The target is an antibiotic biosynthesis monooxygenase from Rhodanobacteraceae.

Target sequence: MATALSVSPALSVFRIDRFTVPEKALGRFVAQLRQTQQALDLLPGCLQNLVLTQPAVEGAYGVMTVVEWADEDAFVEARAVMRRTYDEVSFDPMAFMTELGVTADMGTYHRLIGM

Starting nanobody, numbered sequentially along the chain: QVQLQESGGGLVQPGGSLRLSCAASGTTSLRYLVGWYRQAPGKERELVASILRSGYTKYAESVEGRFTISRDNVKNTLYLQMNSLKPEDTAMYYCRDFISNSWGQGTQVTVSS

All structures and binding effects here are model predictions, and experiments might show something different.

Problem: Would Y32E/R53K likely compromise the binder's hold on the target?

Solution: Unlikely; the hold is predicted to tighten, and both substitutions are kept. In CDR1, Glu32 rests against the target's Val81 as Tyr32 did and adds a salt bridge to its Arg84. In CDR2, Lys53 pairs with the target's Glu88, where Arg53 had no steady partner. Matching the charges on this helix plausibly helps, though neither substitution is tested alone.

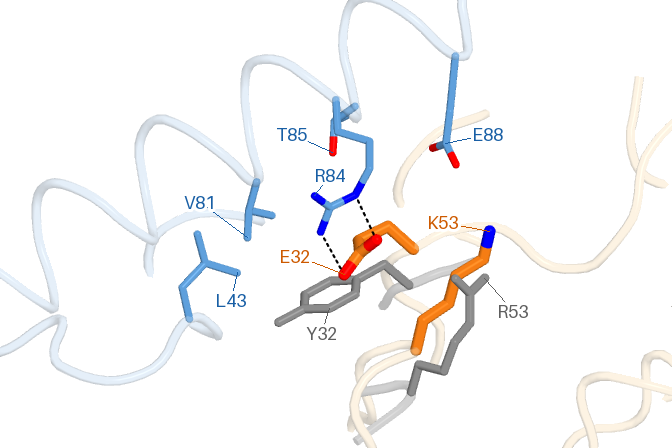
Y32E/R53K near the target's Val81, Arg84 and Glu88, with old side chains gray, new ones orange and target residues blue. Here and below, any dashes link polar atoms that lie close in one sampled model; the text follows the consensus of the predictions, so the two can differ.

Problem: Is K53Y/F98Y bad news for binding?

Solution: Yes, predicted binding falls, and the pair is dropped. Uncharged Tyr53 gives up the salt bridge to the target's Glu88, while Tyr98 in CDR3 lies against the target's Leu42 just as Phe98 did. The lost charge pair is the likelier cause, but the added hydroxyl at 98 cannot be ruled out.

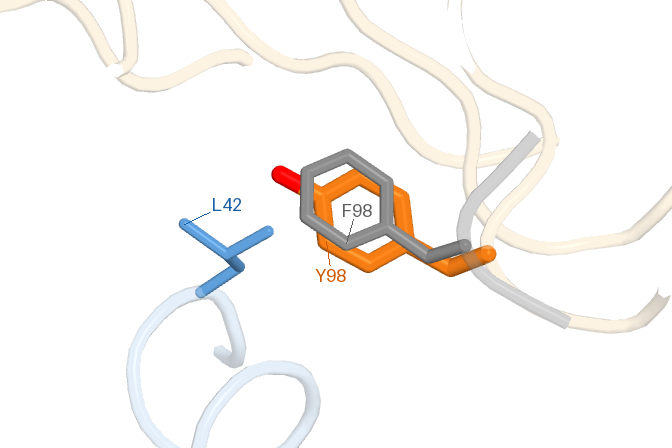
F98Y beside the target's Leu42.

Problem: Can we order L33W without worrying about losing binding?

Solution: Yes, binding is expected to improve, and Trp33 is carried forward. Leu33 in CDR1 touched the target's Ala39 and Leu42; the broad indole also reaches Leu43 and Val81, apparently covering this hydrophobic patch more fully. The binder shifts, so that its Arg31 pairs with the target's Glu88 and its Leu52 and Ser54 engage Glu77. In exchange, its Glu32, Ser50 and Tyr56 lose their packing against the target's Val81, Leu42 and Pro44, respectively.

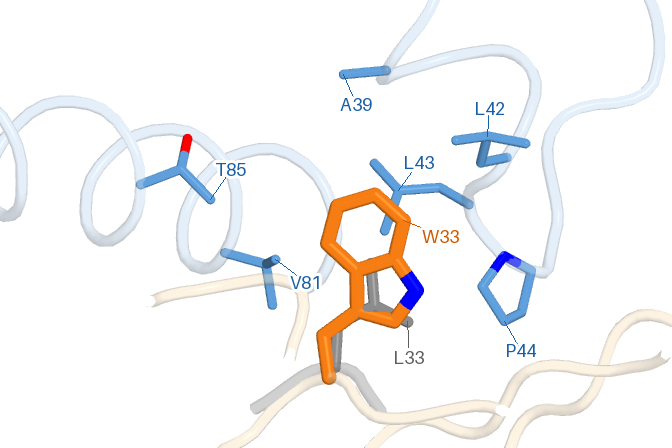
L33W among the target's Ala39, Leu42, Leu43 and Val81, with the old binder laid onto the new pose.

Problem: Would L52Y/Y56R make the binder better?

Solution: Probably not; it looks far worse in prediction and is discarded. The model cannot place this variant with confidence. In CDR2, Leu52 had nestled against the target's Pro44 and Glu77, while Tyr56 hydrogen-bonded to its Asp71 and lay over Asp73 and Ala74. A ring at 52 may crowd the site, or flexible arginine may replace the flat ring at 56 poorly.

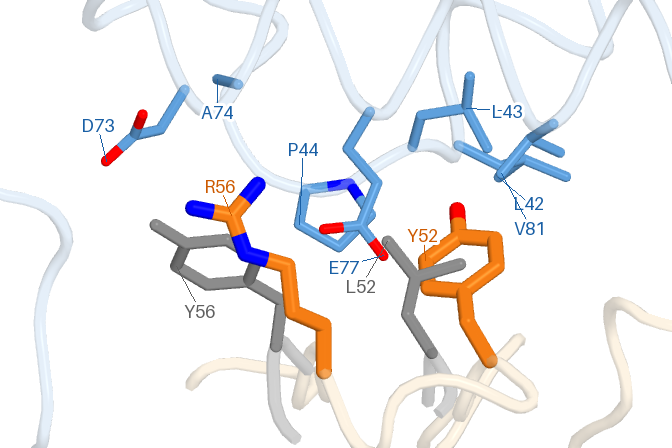
L52Y/Y56R near the target's Pro44, Asp73, Ala74 and Glu77.

Problem: Does T57M make this a weaker binder?

Solution: No, computed binding is about the same, and Thr57 stays. Either residue at this CDR2 position only grazes the target's Pro44, so a longer, greasier side chain seems to find nothing more to hold.

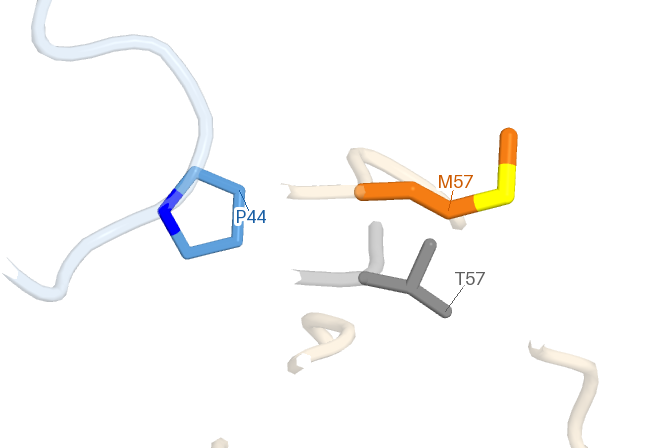
T57M beside the target's Pro44.

Problem: Does the R31K variant outperform the best design so far?

Solution: No, they are predicted to bind alike, and Arg31 remains. Arg31 in CDR1 forms a salt bridge with the target's Glu88, whereas Lys31 sits near the target's like-charged Arg84. That looks unfavorable yet costs nothing evident, suggesting that this bridge contributes little.

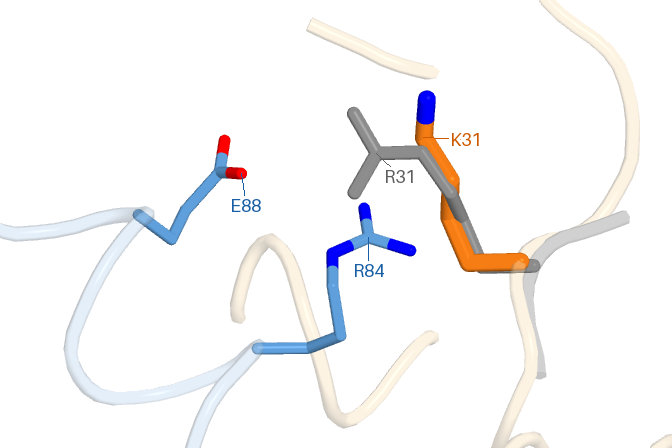
R31K near the target's Arg84 and Glu88.

Problem: Would S50K/R96H likely loosen the binder's grip?

Solution: Yes, the predicted loss is large, no reliable pose emerges, and neither substitution is kept. Ser50 in CDR2 had hydrogen-bonded to the backbone of the target's Leu42, a residue that Arg96 in CDR3 only brushed. A long, charged lysine may not fit where serine sat so close, although His96 could share the blame.

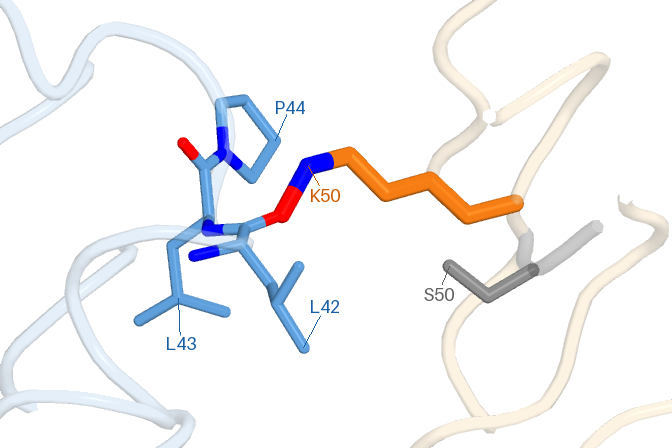
S50K near the target's Leu42, Leu43 and Pro44.

Problem: May I ask whether K58L/F98H is bad news for binding?

Solution: Yes, very bad news in the model, which finds no convincing pose, so the pair is rejected. Lys58 in CDR2 had hydrogen-bonded to the backbone of the target's Asp41 and leaned on its Pro44. A leucine side chain cannot donate that bond. Histidine at 98 also puts a more polar ring where Phe98 met the target's Leu42, and the effects cannot be separated here.

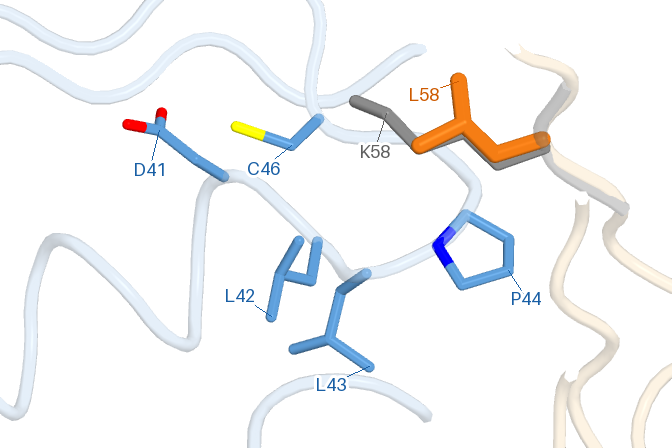
K58L near the target's Asp41 and Pro44, with the variant laid onto the earlier design's pose.

Problem: Can we order F98E without fear of losing binding?

Solution: Yes, predicted binding holds steady, though without a gain Phe98 stays. Glu98 gives up the packing against the target's Leu42 and just skims Thr85. Meanwhile the binder's Leu52 picks up the target's Leu43, and its Ser100 meets Glu88, which may compensate. The ring at 98 appears dispensable, pointing suspicion toward the accompanying substitutions in the earlier designs that changed it.

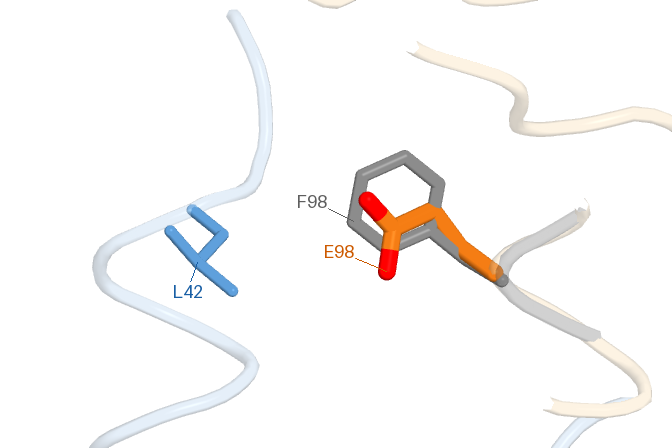
F98E beside the target's Leu42.

Problem: Would Y56F/T57S improve the binder?

Solution: Probably not; predicted binding looks unchanged, and the pair is set aside. Phe56 lacks the hydroxyl that bonded to the target's Asp71, but still covers Asp73 and Ala74 and now touches Pro44. Ser57, like Thr57, hardly reaches the target's Pro44. The ring at 56 seems to matter more than its hydroxyl.

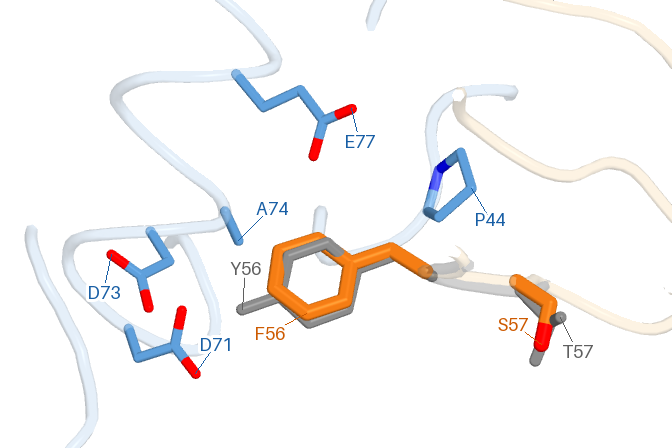
Y56F/T57S near the target's Pro44, Asp71, Asp73 and Ala74.

Problem: Does R31Y/L52Q weaken the binder?

Solution: Yes, it is predicted to be much weaker, has no trustworthy pose, and is dropped. Tyr31 cannot keep the salt bridge from Arg31 to the target's Glu88, and Gln52 puts a polar amide where leucine packed against the target's Pro44 and Glu77. Since R31K lost that bridge harmlessly, position 52 is the stronger suspect, though tyrosine's bulk at 31 may also hurt.

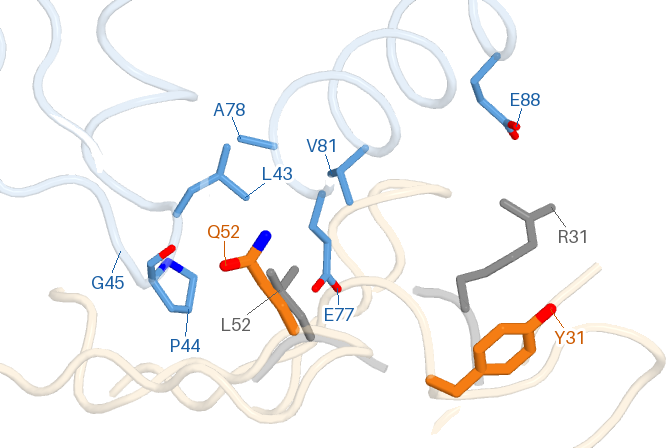
R31Y/L52Q near the target's Pro44, Glu77 and Glu88.

Problem: Does the L30F/S50T variant outperform the best design so far?

Solution: Yes, in the prediction it does, and both substitutions are kept. Position 30 in CDR1 has no lasting target contact before or after. Thr50 trades serine's hydrogen bond to the backbone of the target's Leu42 for packing against Pro44, which suits its extra methyl group. The binder's Leu52 and Tyr56 gain the target's Leu43 and Pro44, respectively, and Lys53 makes a backbone hydrogen bond to Glu77, while Arg31 loses its bridge to Glu88. A snugger CDR2 may explain the gain, but an indirect effect of Phe30 is possible.

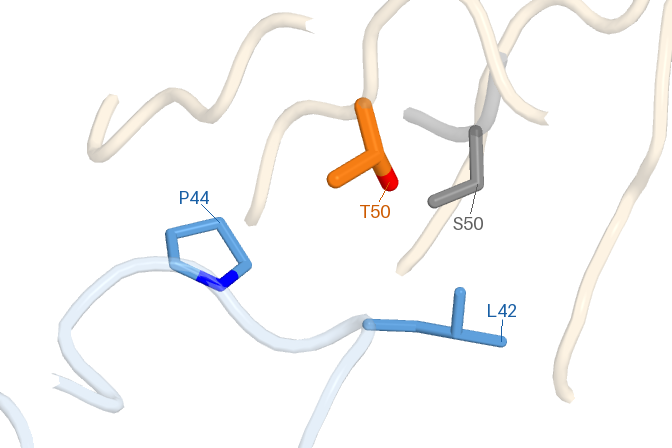
S50T beside the target's Leu42 and Pro44.

Problem: Would L52Y/I99S likely compromise the hold on the target?

Solution: Yes, severely in the model, which settles on no dependable pose; the pair is discarded. Leu52 had fitted among the target's Leu43, Pro44 and Glu77, where tyrosine may be too bulky. Ile99 in CDR3 had lain against the target's Arg84, and small, polar serine offers much less surface for that.

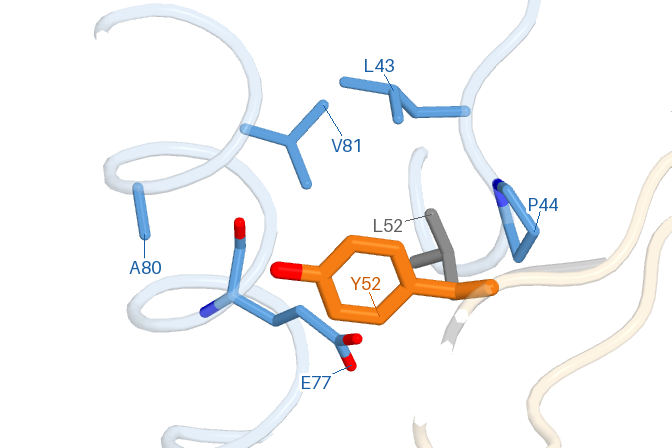
L52Y near the target's Leu43, Pro44 and Glu77, with the variant laid onto the earlier design's pose.

Problem: Is V34S bad news for binding?

Solution: No, it is predicted to be good news, and Ser34 is carried forward. Neither valine nor serine at this CDR1 position makes steady contact with the target, and the binder's Leu47 even loses its packing against the target's Leu42. The contacts do not explain the gain.

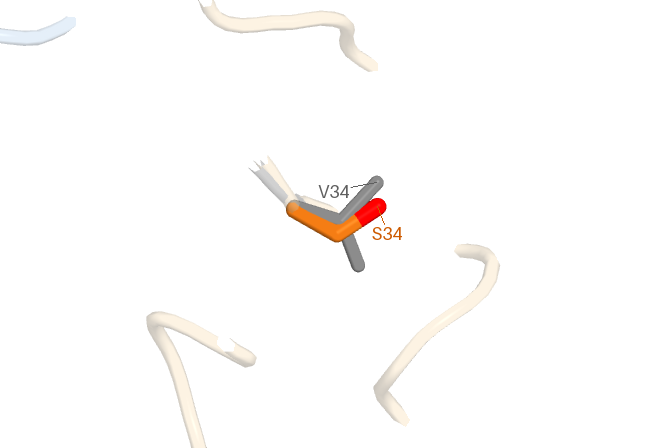
V34S, with no target residue close enough to be drawn.

Problem: Can we order S100G without worrying about losing binding?

Solution: Yes, binding is expected to stay level, and Ser100 is retained. Serine and glycine at this CDR3 position both merely brush the target's Glu88, so the side chain seems to do little. The binder's Ile99 gains contact with the target's Val81, without evident benefit.

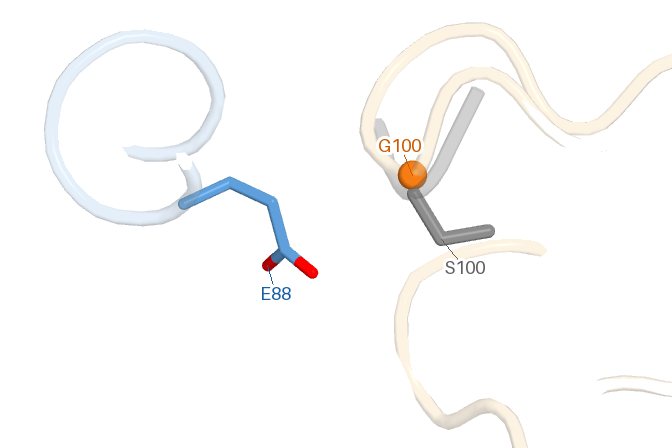
S100G beside the target's Glu88.

Problem: Would T50A make the binder better?

Solution: Probably not; computed binding is worse, and Thr50 stays. Alanine no longer reaches the target's Pro44, and the binder shifts. Its Leu47 and Lys58 gain the target's Leu42 and its Tyr56 gains Leu43, but Leu52 loses its packing on the target's Glu77, and Lys53 and Ser54 lose their backbone hydrogen bonds to it. Threonine appears to help seat the whole loop.

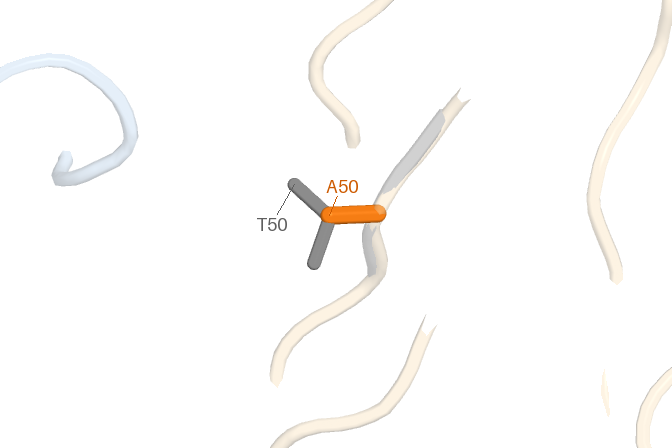
T50A, with the old binder laid onto the new pose and no target residue close enough to be drawn.

Problem: Does K58Y make this a weaker binder?

Solution: Yes, far weaker by prediction, so Lys58 stays. Tyr58 still touches the target's Pro44, but the hydrogen bond to the backbone of its Asp41 disappears, as does the packing of the binder's Thr50 on Pro44. Taken with the K58L design, this suggests that the site needs lysine's slender reach and terminal amine.

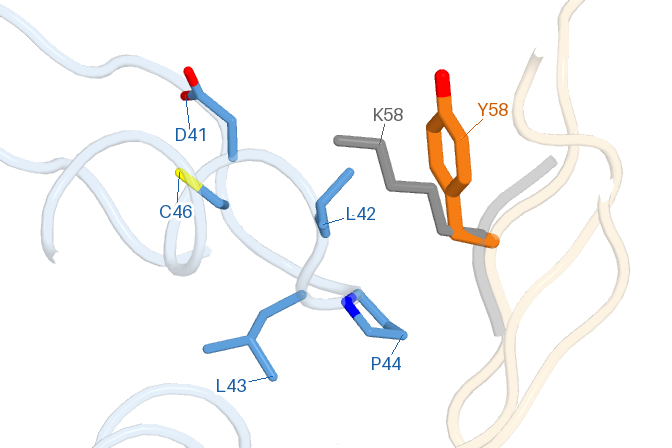
K58Y near the target's Asp41 and Pro44.

Problem: Does the L52Y/I99P variant outperform the best design so far?

Solution: No, it is predicted to fall far short, cannot be placed confidently, and is dropped. Tyrosine again replaces the leucine that fits against the target's Leu43, Pro44 and Glu77. Proline removes the isoleucine resting on the target's Arg84 and may also distort CDR3. Either could be responsible.

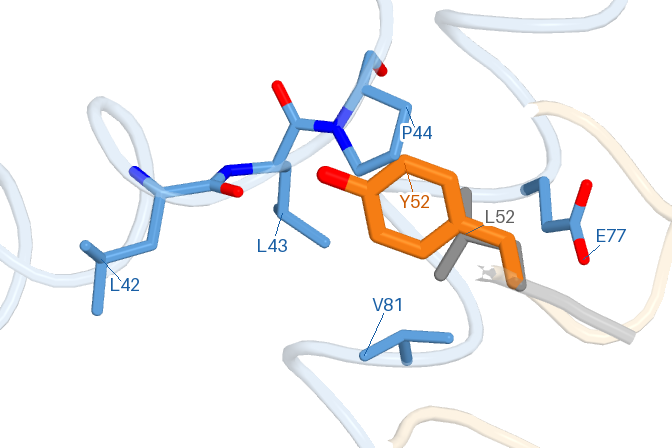
L52Y near the target's Leu43, Pro44 and Glu77, with the variant laid onto the earlier design's pose.

Problem: Would I99K likely compromise the binder's hold?

Solution: Yes, the predicted hold is far poorer, with no credible pose, and Ile99 stays. Isoleucine packs against the target's Arg84, whereas lysine would bring a positive charge to a positive neighbor. Repulsion may contribute, but the serine and proline designs also fit a simpler need for a branched hydrophobic side chain. This result means that Tyr52 cannot take sole blame for those designs.

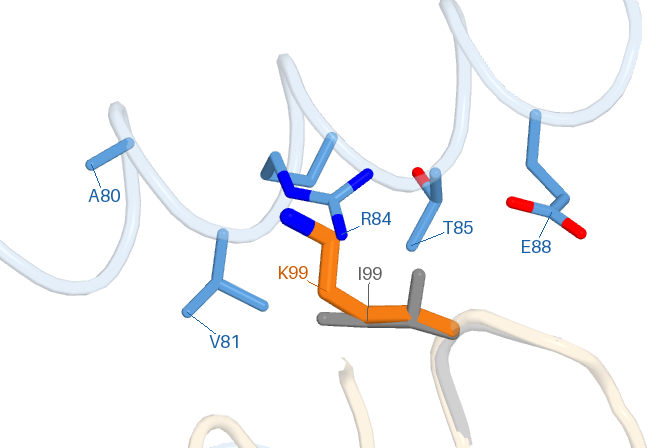
I99K near the target's Val81, Arg84 and Glu88, with the variant laid onto the earlier design's pose.

The best design overall carries L30F/Y32E/L33W/V34S/S50T/R53K. It is predicted to bind far better than the starting nanobody, and its interface is modelled with confidence.

Final sequence: QVQLQESGGGLVQPGGSLRLSCAASGTTSFREWSGWYRQAPGKERELVATILKSGYTKYAESVEGRFTISRDNVKNTLYLQMNSLKPEDTAMYYCRDFISNSWGQGTQVTVSS

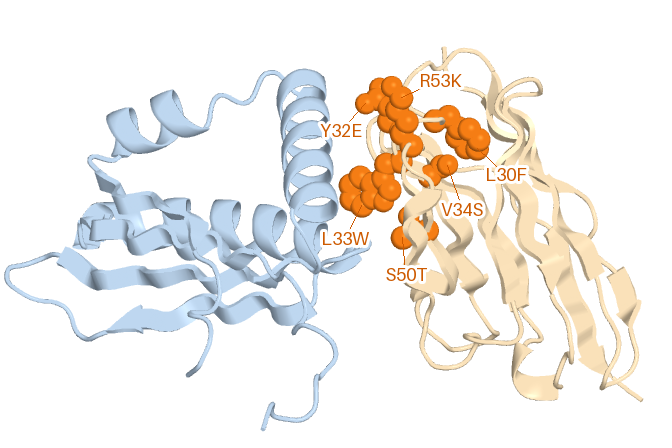
The whole final complex, with the target pale blue, the binder pale orange and side chains that differ from the start as orange spheres.

What does this target want from a binder? The predictions favor a large aromatic at binder position 33, covering the target's Leu42, Leu43, Val81 and Thr85. Around the target's Pro44, they favor threonine at 50, leucine at 52, an aromatic ring at 56, and lysine at 58 to reach the backbone of the target's Asp41. The binder's Lys53 and Ser54 hydrogen-bond to the target's Glu77, while the target's Arg84 is met by an acid at 32 and isoleucine at 99.

Binder positions 57, 98 and 100 look more forgiving, and salt bridges to the target's Glu88 are absent from the final interface. Phe30 and Ser34 accompany predicted gains without steady target contact. The predictions argue against alanine at 50, tyrosine at 58 and lysine at 99, each tested alone. Less certainly, because they came in pairs, they also disfavor lysine at 50, tyrosine or glutamine at 52, tyrosine at 53, leucine at 58, and serine or proline at 99.